The target was a cysteine-rich protein with a CPXCG motif, from an unclassified Cobetia; the sequence used may represent just one domain of it.

Target sequence: MEDKQERAVNEALHEAEINCPYCDTPFTVFLDLDEGSLTNIIDCERCCQPIQVRQQVDPVSGELEGLDIGQDDDVL

Starting binder, an 85-residue minibinder: SRFEILRILRALYRAFLEIARRVGVSRRRANYYWQQIARRLFRAGERGGREAIIREFIREASRQFGVSEAEAERYARRELARLAQ

Here is the predicted structure of the unmutated complex.
């Protein structure tokens, strides 16, 4: 049975799987696409190193256009 | 459902940011803290549903920002009420 909230993707966090650029472990991050394009710092759950997660969001459609992953000192 | 958990998490994220603003924590710092707990909130939803997510949120927001659990709950319930329309 379909959930009532299917009408608005941006009403929910966007779920994405990434690989830690330090230890290569896969884990899930949750993105708020309503915030537009930005970079967050997320600690790896396995090795605890800080990961840059840059989301690129189309300002017109609100859709995720790109997701870049890097180490803390990378220039994304 | 998974989608419903993610809807609840977004509402609580908005509550988290509003509490941060009230207590003078920058948005960048609030986002850093949010990312540290978001997976735990998601797992709480998988195990115990909506109320488990809310309970864990209240505990973490109170701990992170030094507000009472009652105050944290007020912000959470306000954002969740907007979700229910």
């Amino acid at each position: 049975m379909e959930d009532k909230q299917e009408r608005a993707v941006n009403e929910a966090l966007h779920e994405a799987e990434i690989n830690c650029p330090y230890c290569d472990t896969p884990f899930t991050v949750f993105l708020d696409l309503d915030e537009g394009s930005l970079t967050n710092i997320i600690d790896c759950e396995r090795c605890c190193q800080p990961i840059q997660v840059r989301q690129q969001v189309d300002p017109v459609s609100g859709e995720l256009e790109g997701l870049d992953i890097g180490q803390d000192d990378d220039v994304l | 459902s998974r989608f419903e958990i993610l809807r609840i998490l977004r509402a609580l994220y908005r509550a988290f940011l509003e509490i941060a603003r009230r207590v003078g924590v920058s948005r960048r710092r609030a986002n850093y803290y949010w990312q540290q707990i978001a997976r735990r909130l998601f797992r709480a939803g998988e195990r115990g549903g909506r109320e488990a997510i809310i309970r864990e949120f209240i505990r973490e927001a109170s701990r992170q920002f030094g507000v009472s659990e009652a105050e944290a709950e007020r912000y959470a319930r306000r954002e969740l009420a907007r979700l229910a329309q």

The site on the target took in a loop from N10 to L13, strand residues including E15, F27, F30 and N40 to D43, and the nearby D32, D34, E35 and E45. It thus mixed many acidic side chains with a few hydrophobic ones, and the binder met it with its first two helices. Every structure here was modelled, and every effect on binding was a verdict computed from the modelled interface, never a measurement. Each mutant was built on the incumbent, the best design up to that point, and judged against it.

The first mutant was Y13R, in helix 1, where the tyrosine had rested against target D32 and E35 and hydrogen-bonded to E35. Predicted affinity increased sharply, and the mutant became the incumbent. Arginine lay against the same two residues and formed salt bridges with both. A long, positive side chain probably suited this pair of carboxylates better than a neutral ring did.

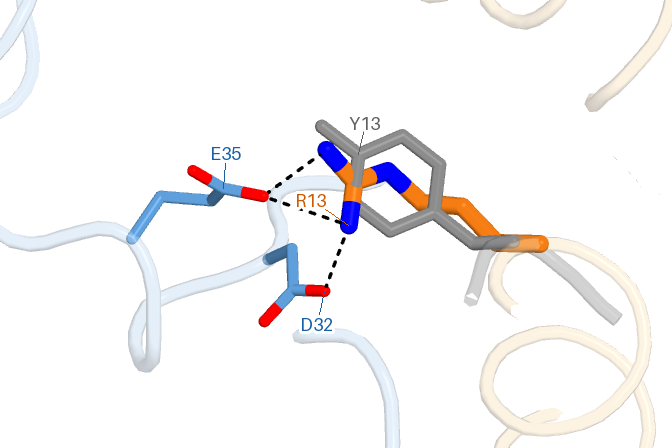
Y13R beside target D32 and E35, with the old side chain in gray, the new one in orange and target residues in blue. The close-ups each come from a single predicted structure, whose polar contacts are dashed; the text goes by what most predictions agree on, which may be fewer bonds.

F3L altered the start of helix 1, replacing a phenylalanine that leaned on target E11 and A12. Computed binding stayed about level, and F3 was retained. The leucine touched target A8 and V9 instead, while a few contacts elsewhere lapsed, including binder R10's hydrogen bond to the target backbone. The aromatic ring appeared dispensable.

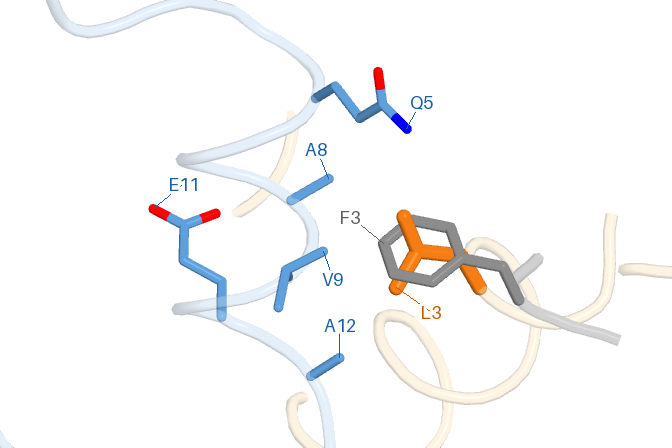
F3L with target Q5, A8, V9, E11 and A12.

R39E reversed a charge in helix 2. The arginine had packed against target F27, F30 and E45, hydrogen-bonded to the backbone of D43 and formed a salt bridge with E45. The calculation strongly disfavored the mutant, so R39 stayed. Glutamate kept none of these contacts and put a negative charge near target E45, which also lost its bridge to binder R43. Repulsion and lost packing probably both contributed.

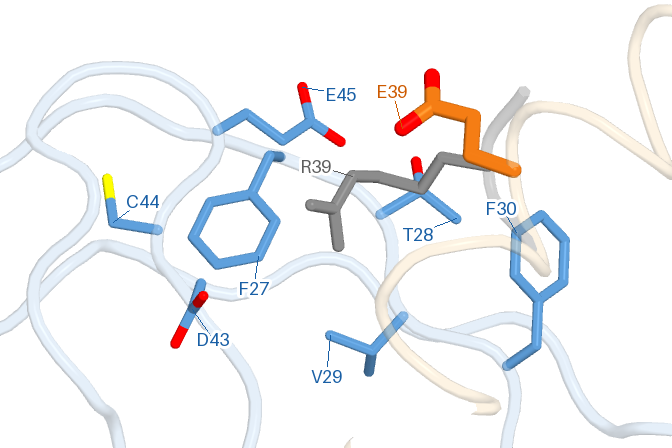
R39E among target F27, F30, D43, E45 and their neighbors.

In L9I, a helix 1 leucine that touched target L13 gave way to its isomer. This was predicted to be harmful and was dropped. Isoleucine still reached target L13, and the contacts changed too little to explain the result. Branching at the beta carbon may have been less comfortable in the helix.

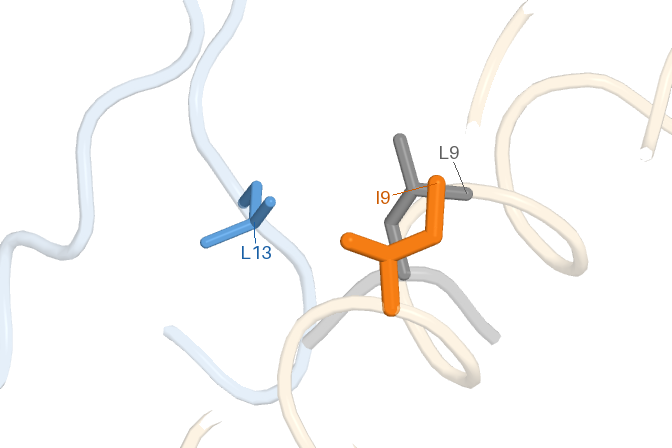
L9I next to target L13.

R13G removed the binder side chain that bridged target D32 and E35. Computed binding went down steeply, and the arginine was kept. Glycine made no lasting contact with the target, and new contacts elsewhere, at target E15 and F30, did not compensate. Together with the tyrosine comparison, this suggested that the two salt bridges mattered, although glycine may also have loosened the helix.

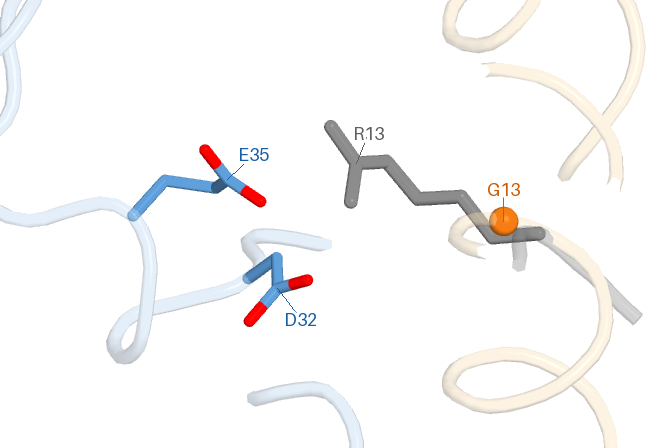
R13G alongside target D32 and E35.

R10E came one helical turn away. Binder R10 had lain along the target loop from N10 to L13, hydrogen-bonding to the backbone of N10 and forming salt bridges with D32 and D34. The mutant was inferior by the score and was set aside. Glutamate still packed against target E11, A12 and L13, but it lost the hydrogen bond and faced both aspartates with a like charge, the likely source of the penalty.

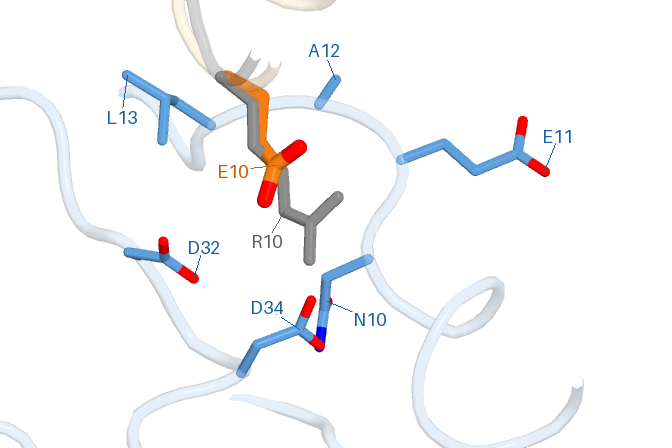
R10E with target N10 to L13, D32 and D34.

R10K exchanged that same arginine, with its loop contacts and two salt bridges, for lysine. Predicted affinity increased, making this the new incumbent. Lysine preserved the backbone hydrogen bond, the loop packing and both bridges, and it also packed against target D34. Its slimmer tip may have fitted better between the loop and the aspartates, though the contacts differed only a little.

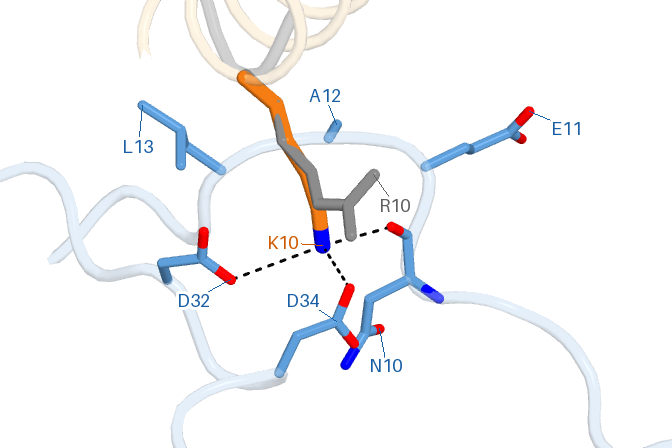
R10K against the target's N10 to L13 loop, D32 and D34.

R27N, in helix 2, replaced an arginine whose one contact was a salt bridge to target E35. The change was predicted to be harmless but no help, so R27 remained. Asparagine had no steady hold on the target. The bridge seemed expendable, perhaps because binder R13 already paired with E35.

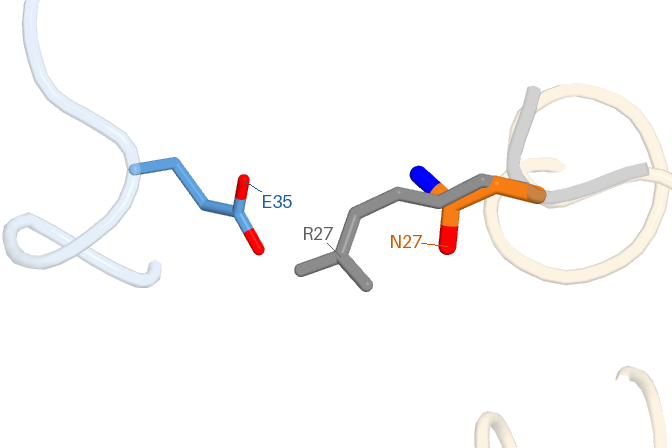
R27N near target E35.

With R7Y, an aromatic ring took the place of a helix 1 arginine that packed on target E11 and A12 and bridged to E11. The calculation had no real preference, and the incumbent stood. Tyrosine kept the packing without the salt bridge, which suggested that covering this part of the loop did not require a charge.

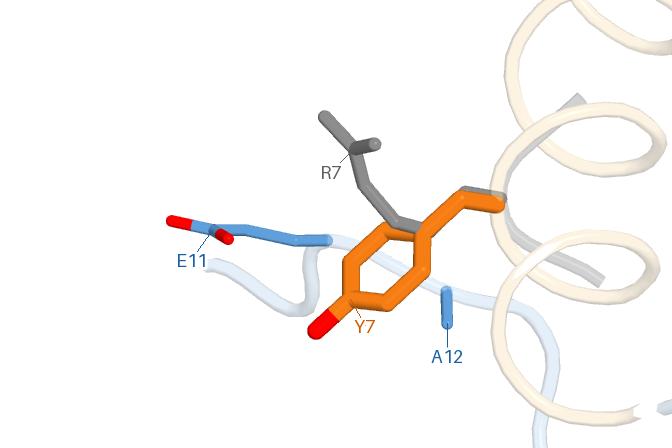
R7Y beside target E11 and A12.

F3I returned to the binder phenylalanine, which in this incumbent touched only target A12. Predicted affinity was essentially unchanged, and the mutation was not adopted. Isoleucine merely grazed A12, and binder R7 lost its bridge to target E11. As with leucine, the position appeared to contribute little.

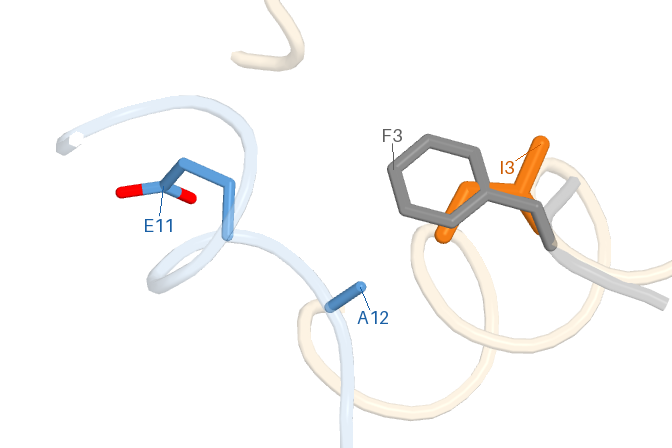
F3I with target E11 and A12.

A30G and Y32R were made together in helix 2. The alanine had no regular target contact, while the tyrosine packed against target I41 and D43 and hydrogen-bonded to D43. The pair was superior by the score, and both mutations were carried forward. Glycine likewise stayed off the target. Arginine kept the I41 contact and formed a salt bridge with D43, which also gained a hydrogen bond from binder Q36. Stronger polar contact with D43 was a plausible cause, but neither mutation was tested alone.

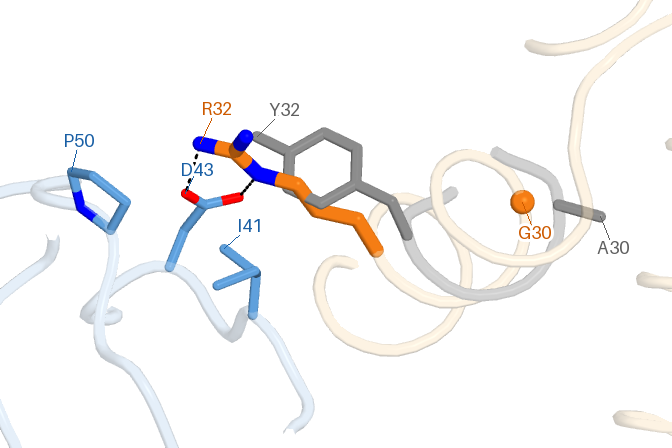
Y32R and A30G, with target I41, D43 and P50.

The next mutant combined R14L in helix 1 with R50E in helix 3; neither arginine had consistently touched the target. Computed binding hardly moved, and both mutations were left behind. The new residues made no steady contacts either. Even against this acidic target, positive charge seemed to count for little away from the interface.

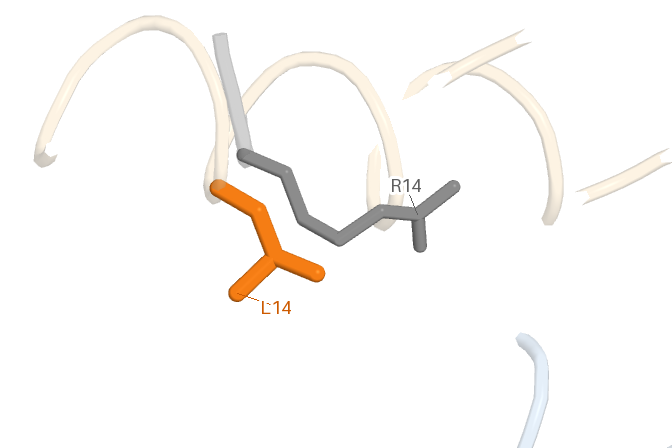
R14L, with no target residue near enough to be drawn.

K10N was paired with Q36V. The lysine had held the target loop and bridged D32 and D34, and the glutamine had hydrogen-bonded to target D43. This combination was predicted to be very harmful and was discarded. The asparagine still packed on the loop and bonded to the backbone of target N10 and E11, but both salt bridges were gone; the valine only brushed D43. Losing polar contacts at both acidic spots was the likely cause, though the cost could not be divided between the mutations.

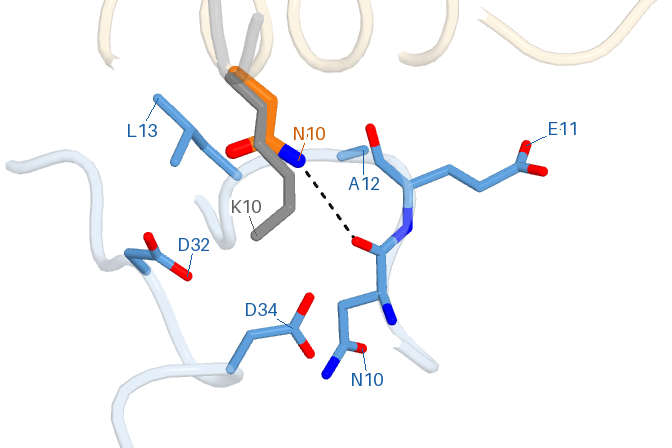
K10N with target N10 to L13, D32 and D34.

R7G and R32Q replaced two binder arginines at once. R7 had covered target E11 and A12 and bridged to E11, while R32 had packed on I41 and bridged to D43. Predicted affinity decreased, so both arginines stayed. Glycine scarcely met the loop, and glutamine kept only the I41 contact. Since tyrosine had done without the E11 bridge, the lost loop packing, the lost D43 bridge or glycine's flexibility were likelier explanations.

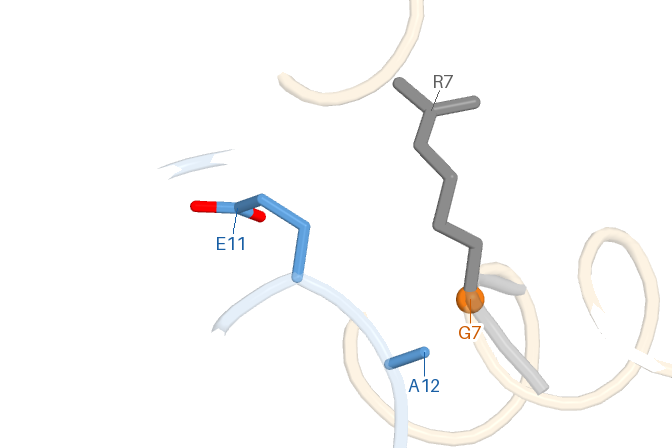
R7G next to target E11 and A12.

Q36R changed the helix 2 glutamine that hydrogen-bonded to target D43. By the score it was neither superior nor inferior, and Q36 was retained. Arginine made a salt bridge in place of the hydrogen bond. With binder R32 already paired to D43, a second positive partner may have had little to add.

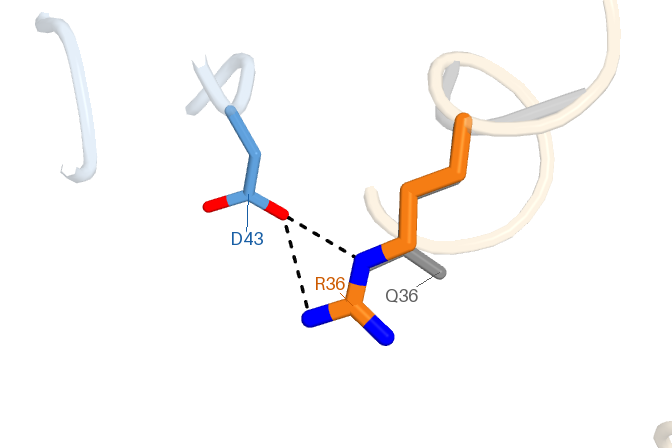
Q36R beside target D43.

R27H revisited the binder arginine that bridged to target E35. Computed binding held roughly steady, leaving the incumbent in place. Histidine hydrogen-bonded to E35 instead. A salt bridge, a hydrogen bond and no contact had now all fared alike, so this position appeared to bear little of the load.

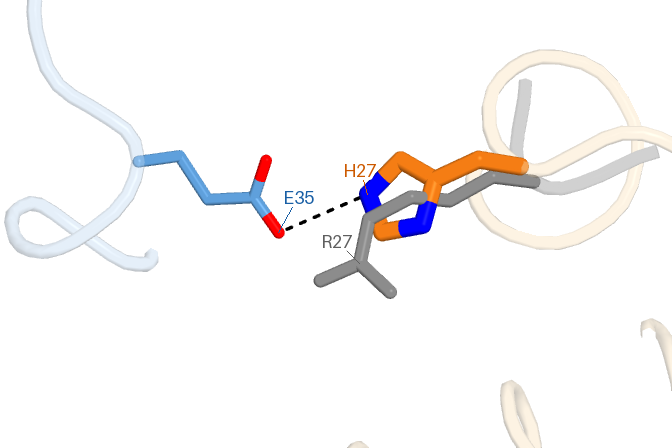
R27H near target E35.

R7N and L9F both fell in helix 1, where the arginine had packed on target E11 and A12 and bridged to E11, and the leucine had touched target L13. The calculation disfavored the pair, and neither was kept. Asparagine traded the arginine's contacts for a hydrogen bond to the E11 backbone. Phenylalanine reached target F30 as well as L13, while binder K10 and R13 each lost a packing contact. The ring may have disturbed its neighbors, or the shorter asparagine may have left the loop uncovered.

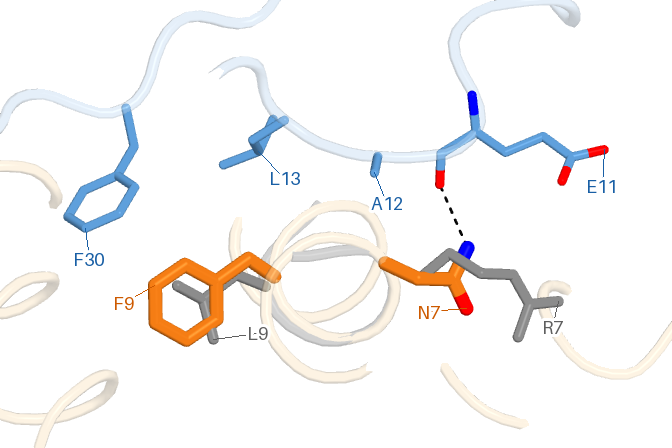
R7N and L9F with target E11, A12, L13 and F30.

R2D flipped a charge at the binder's N-terminal end, where the arginine had packed against target E15 and formed a salt bridge with it. The reversal was predicted to be harmless, though without benefit, and was not taken up. Aspartate sat near E15 despite their like charges. A mobile helix end may have absorbed the repulsion, or gained from an acidic residue's fit with the helix dipole.

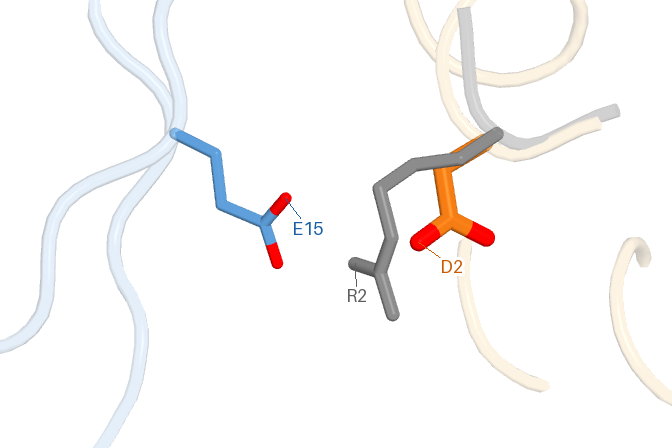
R2D beside target E15.

R28Y and R32K were combined in helix 2. R28 had made no stable target contact, whereas R32 had packed on target I41 and bridged to D43. Computed binding went down markedly, and the mutant was rejected. Lysine kept both contacts and tyrosine added packing on I41, so the local contacts did not explain the drop. Helix 1 lost packing on target L13, E15 and E35, hinting that the binder had shifted, but either mutation could have been responsible.

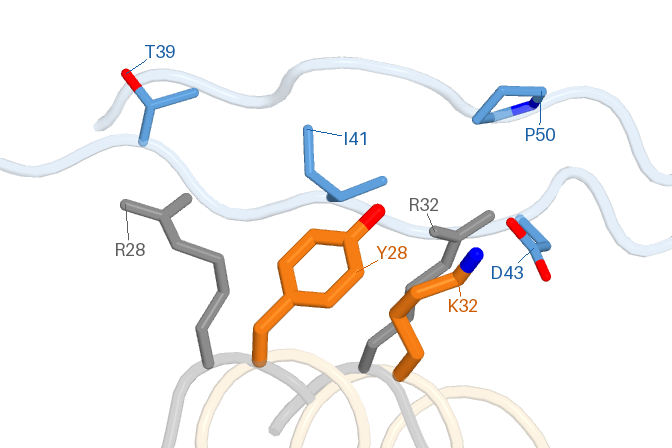
R28Y and R32K with target T39, I41, D43 and P50.

The best design overall carried R10K, Y13R, A30G and Y32R. Its predicted binding was far better than that of the starting binder, and its interface was modelled with confidence.

Final sequence: SRFEILRILKALRRAFLEIARRVGVSRRRGNRYWQQIARRLFRAGERGGREAIIREFIREASRQFGVSEAEAERYARRELARLAQ

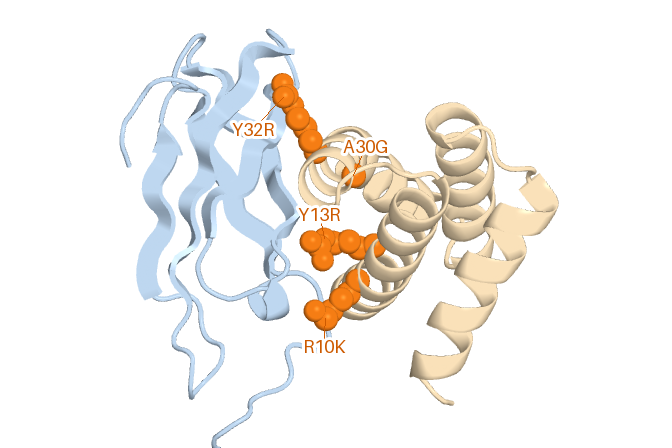
The whole final complex, with the target in pale blue, the binder in pale orange and the side chains that differ from the start as orange spheres.

Above all, the predictions favored long, positive side chains that reached the target's acidic residues directly. The cluster of D32, D34 and E35 was best served by lysine at binder position 10 and arginine at 13, and target E45 by arginine at 39, which also packed on target F30. At target D43, the favored arrangement was arginine at binder position 32 with a polar partner at 36, though position 32 was only ever changed alongside another. Leucine was preferred at binder position 9, against target L13, and either arginine or tyrosine served at 7. Binder L6, Q35 and F42 supplied backbone hydrogen bonds or packing around target L13 and F30, but were never varied.

Binder positions 2, 3, 14, 27 and 50 tolerated the substitutions tried, so not every salt bridge appeared to need protecting. The predictions argued against acidic residues at 10 or 39, glycine at 13, isoleucine at 9 and the R28Y and R32K combination, and more generally against giving up the salt bridges made by positions 10, 13 and 39.